Mutating a minibinder against a quinoa jacalin-type lectin domain

The target, a jacalin-type lectin domain-containing protein from Chenopodium quinoa: MQAIEKHGSFGSNSPPNWNVILEERARIKEIIIHYGFIVDSIGFLLEDSNGRTTAKLFGGRGGACSKITLKPDEYITRISGRCGIYAHSYDHVIASLRIHTNLCEGGYGPYGLEKDVRHSCSFSTPDSGGDDGTIVKIYGRHDVNYLQSIGVCFNKVM

The starting design, an 86-residue minibinder: MSNQEQIEEMVDKLLELVKILRNIIRSVEAAVASGELDAEESDDLLDELGNAKYDARHALFDYASEDQRVDKKAVLDKLRAIDMAQ

Co-folded model of the target and the binder:
Amino acid sequence: MQAIEKHGSFGSNSPPNWNVILEERARIKEIIIHYGFIVDSIGFLLEDSNGRTTAKLFGGRGGACSKITLKPDEYITRISGRCGIYAHSYDHVIASLRIHTNLCEGGYGPYGLEKDVRHSCSFSTPDSGGDDGTIVKIYGRHDVNYLQSIGVCFNKVM
Amino acid sequence: MSNQEQIEEMVDKLLELVKILRNIIRSVEAAVASGELDAEESDDLLDELGNAKYDARHALFDYASEDQRVDKKAVLDKLRAIDMAQ
């Protein structure tokens, strides 16, 4: 029996406006992050069962750009970071983000320096690695400049 | 005083630059979506434009934070209006 557990979204309380669904036989090949003082965007290169790829980017292209190329047997197990109110927009942002995988448990990152952020708080999702299930959806909110919220849905094997 | 006028002119020019860059980015994105430009070939251009806009916004924030003569709220309101415009 499986159950969907929703973790987050962290950051803005405004409704999500983006998602990626990790259906059976589809996977993330690459995670793209633009960041500086805070996280400007997160993006994904998605591969379907036929090997066709689609790229999606949520947020702005400011700051540095890091790409995480996932191995074929590598998958996201947890996200962690900080969120708060950015002085340059007076709105919620993801201020710092780590992406954890079954092959990088300490996490890639952090991305974003958490600079000029007020009322910040930390977040961390439960580890989904091992036999307990998988992350099946990543979602959140962005504007034209910044990533404002992020969350995951975990399909727990009970 | 002429220093006040110089500061106001610089803020106005940076706001116009952010607006121009946002419009160029939207045009490039539309051309990619229509197939007029290749997405992979346009990626570096979009990153360069995005970084230029990011730099212009940071310069505006630096002026607003460092100079009491700059109305920080007014600058942020104008930036939000640029972001929201069609």

All structures here are computed, and each effect on binding is a judgment drawn from a predicted interface, not a measurement.

The site is built largely from target loops, and the binder meets it with helices 2 and 3. At one end, binder D43, L46 and D47 gather around target R61, while binder N51 and Y54 lie against target G63 and G62. Binder H58, F61, L76 and R80 cover a second patch, made of target F37 and A87 through Y90. Binder K53 and D83 reach a third, around target V144 and N145. Each mutant is made from the best design so far, initially the starting design, and compared with it. Mutations always refer to the binder.

Under L46H and F61K, predicted binding to the target is far worse. Both sit on helix 2, where L46 rests against target R61 and F61 against target A87 and H88. The mutant cannot be placed reliably on the target, so its new contacts are unknown. Trading two hydrophobic side chains for polar ones plausibly costs packing at both ends of the site.

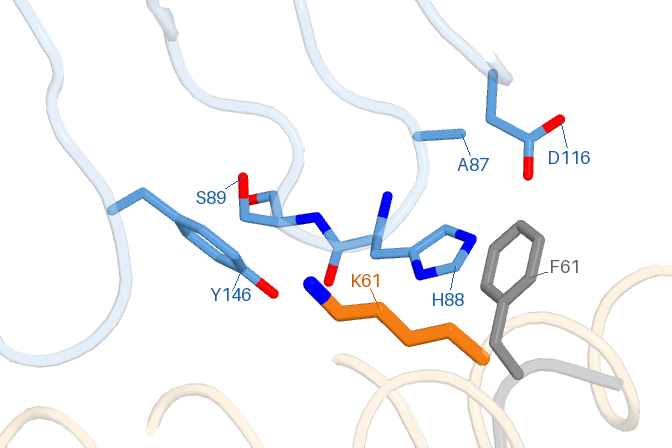
F61K laid onto the earlier design's pose near target A87, H88 and S89, with the old side chain gray, the new one orange and target residues blue. Throughout, dashed lines are the polar contacts of just the one model drawn; the text goes by what most predictions agree on, which may be fewer bonds.

The D43E and D47E mutant is predicted to fall far short of the starting design in binding. Both aspartates, on helix 2, form salt bridges with target R61, and D47 also hydrogen-bonds to target H34. No dependable pose emerges for the mutant. Glutamate keeps the charge but adds a methylene group, which suggests that the placement of at least one carboxylate matters.

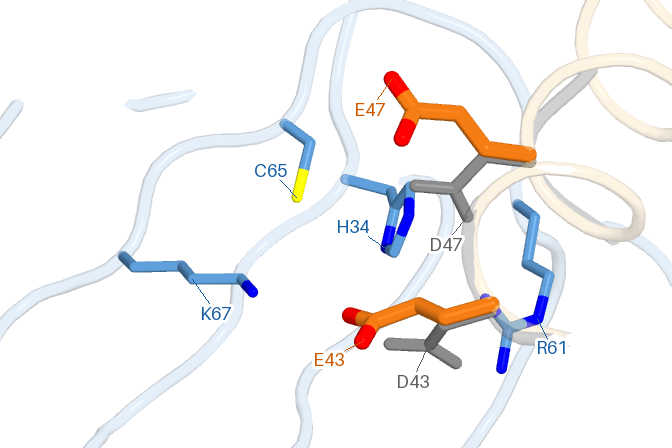
D43E and D47E laid onto the earlier design's pose, near target H34 and R61.

In the D47S and R57Y mutant, the modelled bond with the target is far weaker. Serine cannot reproduce the salt bridge from D47 to target R61. Farther along helix 2, R57 only grazes target H88, N145 and Y146, and tyrosine replaces its flexible, charged chain with a rigid ring. With the mutant's placement uncertain, either change could be responsible.

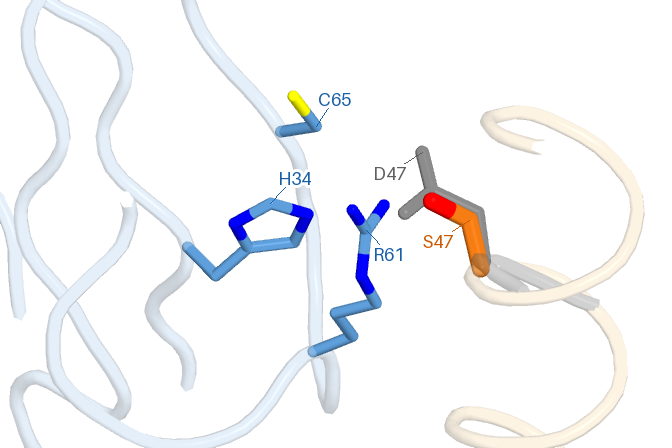
D47S laid onto the earlier design's pose, near target H34, R61 and C65.

Swapping in H58M and F61L is expected to leave a much weaker binder. In the starting design these helix 2 rings flank target H88, with H58 also touching target F37 and F61 touching target A87. The replacements are hydrophobic but lack flat faces, so they may fit this aromatic patch poorly, though there is no trustworthy pose to check.

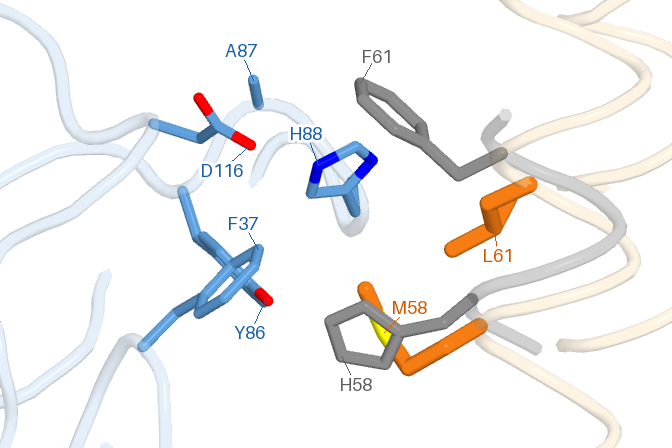
H58M and F61L, with target F37, A87 and H88.

With D47E and F61W, the binder appears in the prediction to bind far less tightly, and its position is unresolved. Both mutations keep the chemical class while adding size: a longer acid facing target R61 and H34, and a larger ring facing target A87 and H88. Conservative substitutions can still upset a close fit, which may be happening here.

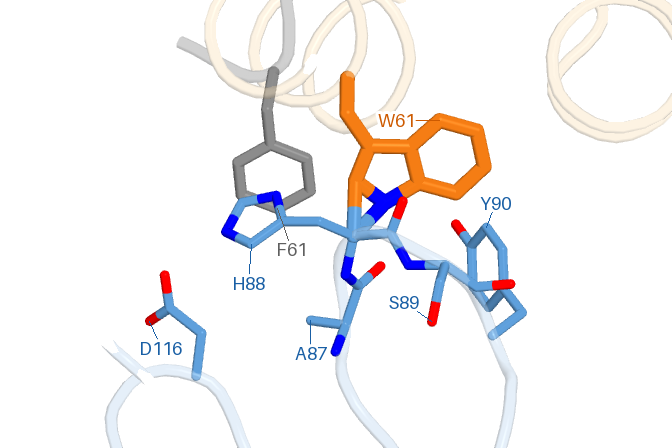
F61W, with target A87, H88, S89 and Y90.

With D47N and G50N introduced, predicted affinity falls sharply. N47 has roughly the shape of aspartate but lacks the charge that pairs with target R61. G50, one turn along helix 2, only brushes target R61 and G62, and adding a side chain there might prevent a close approach. The mutant has no reliable pose to distinguish these explanations.

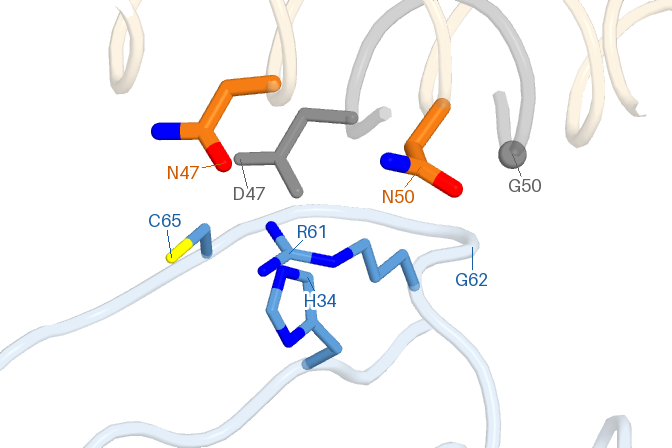
D47N and G50N, with target H34, R61 and G62.

Under Y54F and D83E, computed binding is far worse. Y54 on helix 2 lies over target G62, while D83 on helix 3 touches target V144 and hydrogen-bonds to target N145. One mutation removes a hydroxyl and the other lengthens an acid. The old contacts do not explain so large a loss, and the new ones cannot be determined.

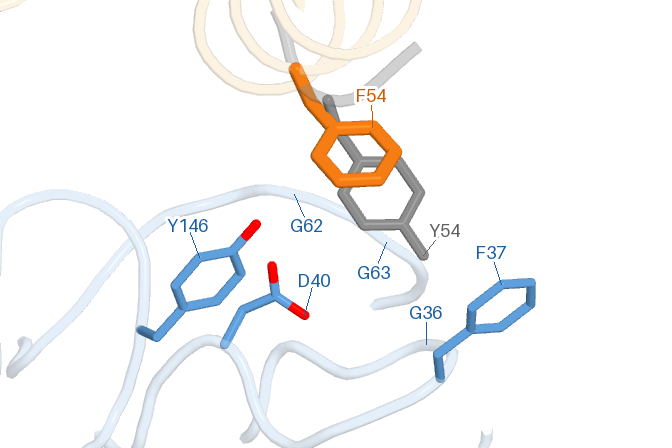
Y54F, with target D40, G62 and G63.

The F61Q and L76T mutant underperforms the starting design in predicted binding by a wide margin. F61 on helix 2 and L76 on helix 3 both press against target H88, also reaching target A87 and Y90 respectively. Glutamine and threonine are more polar and probably cover this surface less well, although no clear bound arrangement is found.

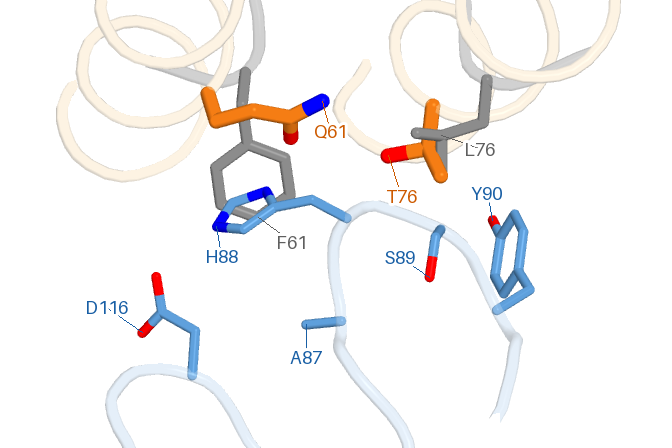
F61Q and L76T, with target A87, H88 and Y90.

In the L15F and R80N mutant, the predicted association is much weaker, with no settled pose. R80 on helix 3 hydrogen-bonds to the backbone of target S89, which the shorter asparagine may fail to reach. L15 on helix 1 has no consistent target contact, so any effect of the bulkier phenylalanine would probably come through the binder's own fold.

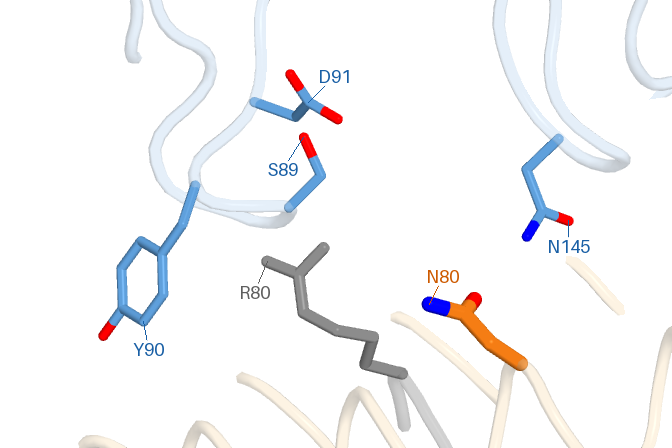
R80N, with target S89, Y90 and D91.

Swapping in L76I and R80K is predicted to make a far stronger binder. On helix 3, I76 keeps leucine's contacts with target H88 and Y90 and adds target S89. K80 retains the hydrogen bond to the S89 backbone, packs against that residue and gains a salt bridge with target D91. Lysine's shorter chain may place its charge better for that pairing. Elsewhere, binder R57 gains a hydrogen bond to target Y146, while binder H58 loses contact with target H88 and binder F61 with target A87. Neither mutation can be credited alone, and both are carried forward in the new best design so far.

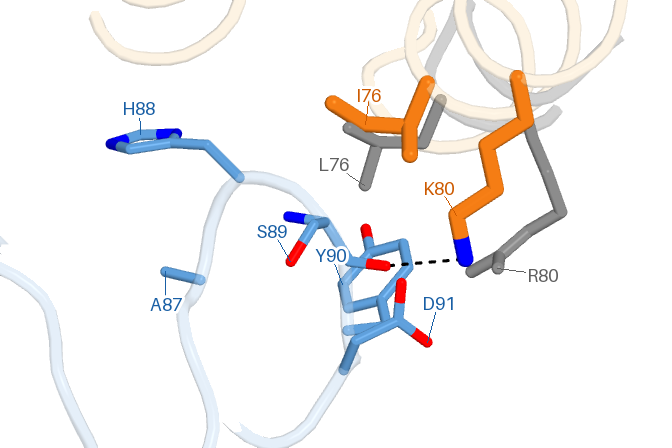
L76I and R80K, with target H88, S89, Y90 and D91.

With K72Y and I76L, the modelled binder appears to hold the target about as tightly as the best design so far. K72 on helix 3 hydrogen-bonds to target H88 and the target A87 backbone. Tyrosine gives up the latter bond, but keeps the former and packs against H88. L76 loses the contact with target S89, and binder D43 gains a backbone hydrogen bond to target R61. Restoring leucine at no net cost hints that K80 supplies much of the earlier gain, though Y72 could be compensating. Neither mutation is kept.

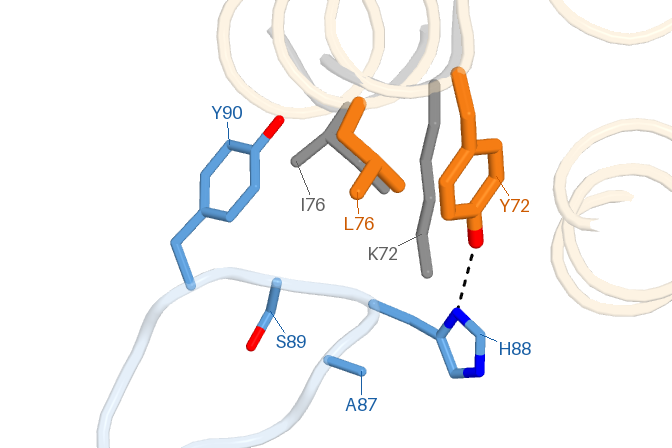
K72Y and I76L, with target A87, H88, S89 and Y90.

The K80R and D83E mutant's predicted binding lags far behind that of the best design so far. Arginine still hydrogen-bonds to the target S89 backbone, but loses the packing against S89 and the salt bridge with target D91. E83 keeps aspartate's contacts with target V144 and N145. The lost contacts point toward position 80, although both mutants carrying D83E fare poorly, so the longer acid may contribute.

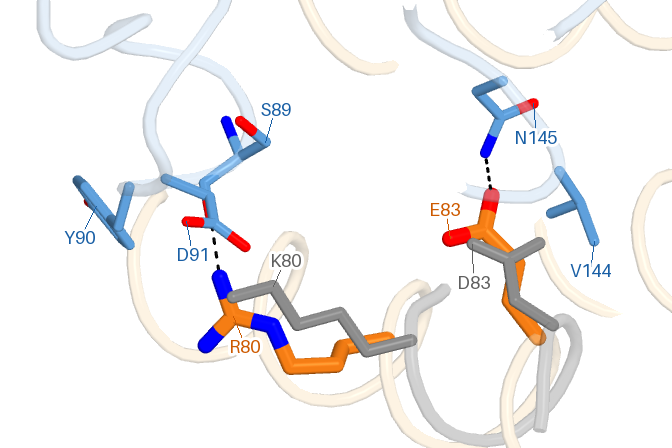
K80R and D83E, with target S89, D91, V144 and N145.

In the K53A and R57E mutant, the computed interaction is far weaker than in the best design so far. On helix 2, K53 hydrogen-bonds to target N145 and R57 to target Y146. Alanine's side chain cannot make such a bond, and glutamate reverses the charge near a loop that already holds target D143. The binder probably loses its grip on this loop, but the mutant's pose is too uncertain to tell.

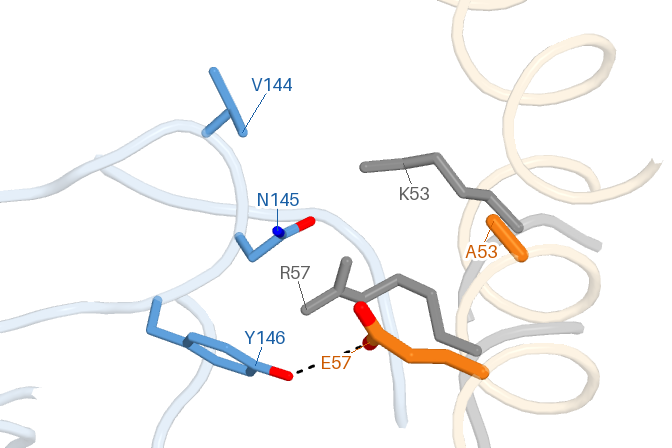
K53A and R57E, with target V144, N145 and Y146.

Swapping in K53W and R57L should, by the prediction, leave a far weaker binder. The same two positions now carry hydrophobic side chains, and no convincing complex results. Together with the previous mutant, this suggests that target N145 and Y146 are better served by long, positively charged hydrogen-bond donors, at one position or both.

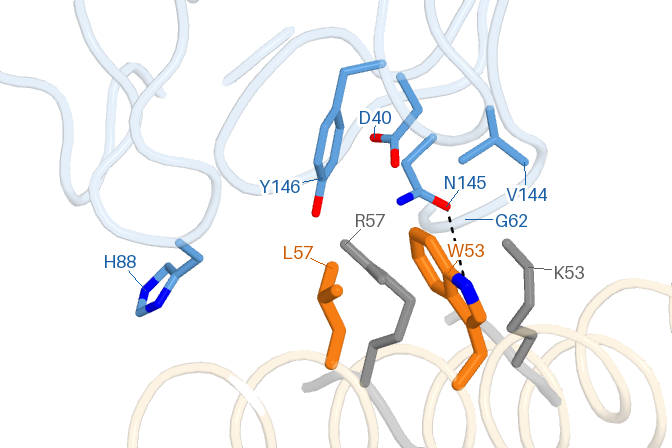
K53W and R57L, with target V144, N145 and Y146.

With H58Y and K72V, the binder is predicted to bind much less tightly. Y58 keeps histidine's contact with target F37 and adds target H88. The short, nonpolar V72 loses lysine's hydrogen bonds to target A87 and H88 and only skims target Y90, while binder K80 stops packing against target S89. Since tyrosine at 72 keeps a hydrogen bond and is tolerated, polar reach to this loop may be what matters, though a cost from Y58 cannot be excluded.

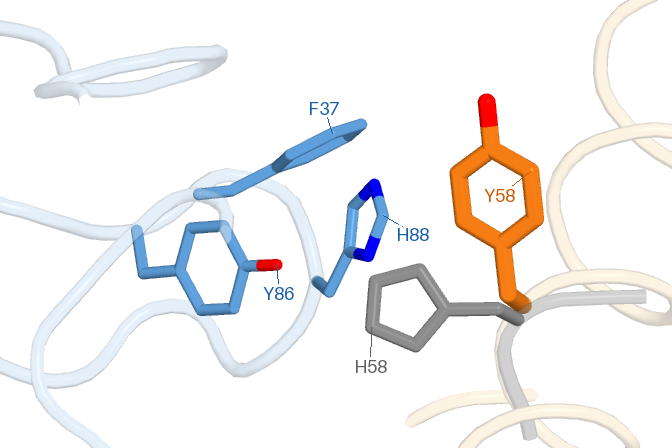
H58Y, with target F37, Y86 and H88.

With R22Q and N51Q introduced, predicted affinity rises. R22 on helix 1 has no lasting contact with the target, whereas Q22 rests against target V144. On helix 2, Q51 preserves asparagine's hydrogen bond to the target G63 backbone and also packs against target G62. Glycines leave their backbone accessible, and the longer amide side chain may lie across it more closely. Binder D43 also gains a backbone hydrogen bond to target R61, and binder K53 gains a bond to the target V144 backbone. The two mutations' contributions cannot be separated, and both join L76I and R80K in the best design so far.

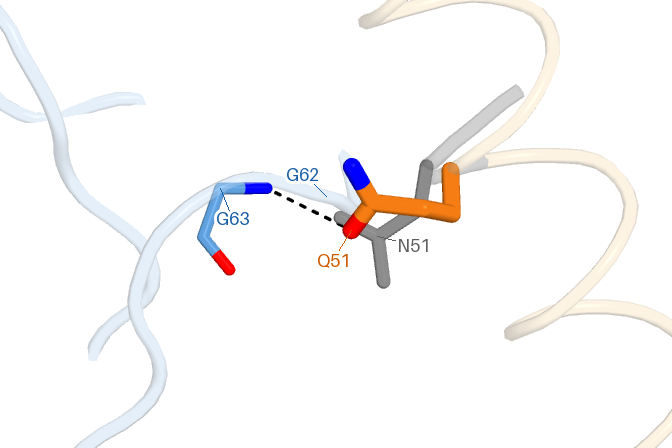
N51Q, with target G62 and G63.

Under I24Q and A31K, predicted binding is essentially unaffected. Both positions are on helix 1, and neither makes a persistent target contact before or after mutation. The added polarity and charge presumably lie too far from the interface to matter, and the mutations are not kept.

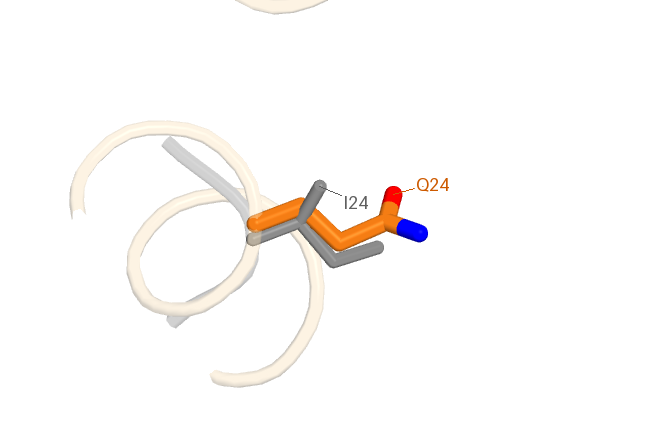
I24Q, with no target residue close enough to be drawn.

The best design overall carries R22Q, N51Q, L76I and R80K. Its interface is modelled with confidence, and it is predicted to bind far better than the starting design.

Its sequence: MSNQEQIEEMVDKLLELVKILQNIIRSVEAAVASGELDAEESDDLLDELGQAKYDARHALFDYASEDQRVDKKAVIDKLKAIDMAQ

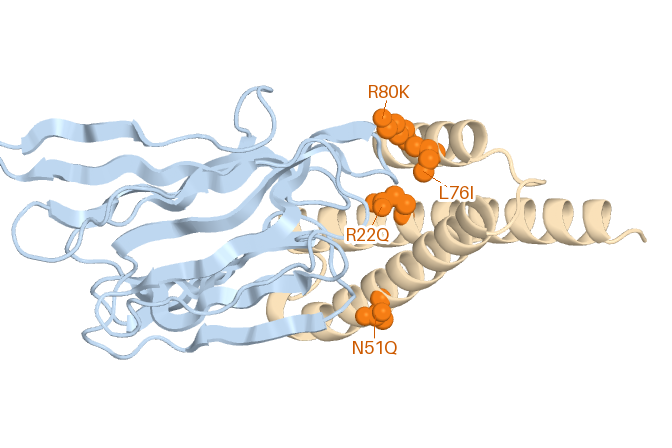
The whole final complex, with the target pale blue, the binder pale orange and side chains that differ from the start as orange spheres.

The predictions favor a binder that holds all three patches, although paired mutations make each single-position preference an inference. At target R61, they favor short acids at binder positions 43 and 47, with leucine packing at 46. Over target G62 and G63, they favor glutamine at 51 and tyrosine at 54, with glycine left at 50. Against target F37 and A87 through D91, they favor histidine at 58, phenylalanine at 61, a long hydrogen-bonding side chain at 72, isoleucine or leucine at 76, and lysine at 80 to reach both target S89 and D91. At target V144 through Y146, they favor binder Q22, K53, R57 and D83.

The changes to avoid are those that accompany large predicted losses: lengthening the interface acids, neutralizing position 47, making 46, 61 or 76 polar, replacing the rings at 58 and 61, and removing the long hydrogen-bond donors at 53, 57, 72 or 80. Even a swap within one chemical class needs checking, because in these predictions the target seems sensitive to a side chain's length and shape as well as its charge.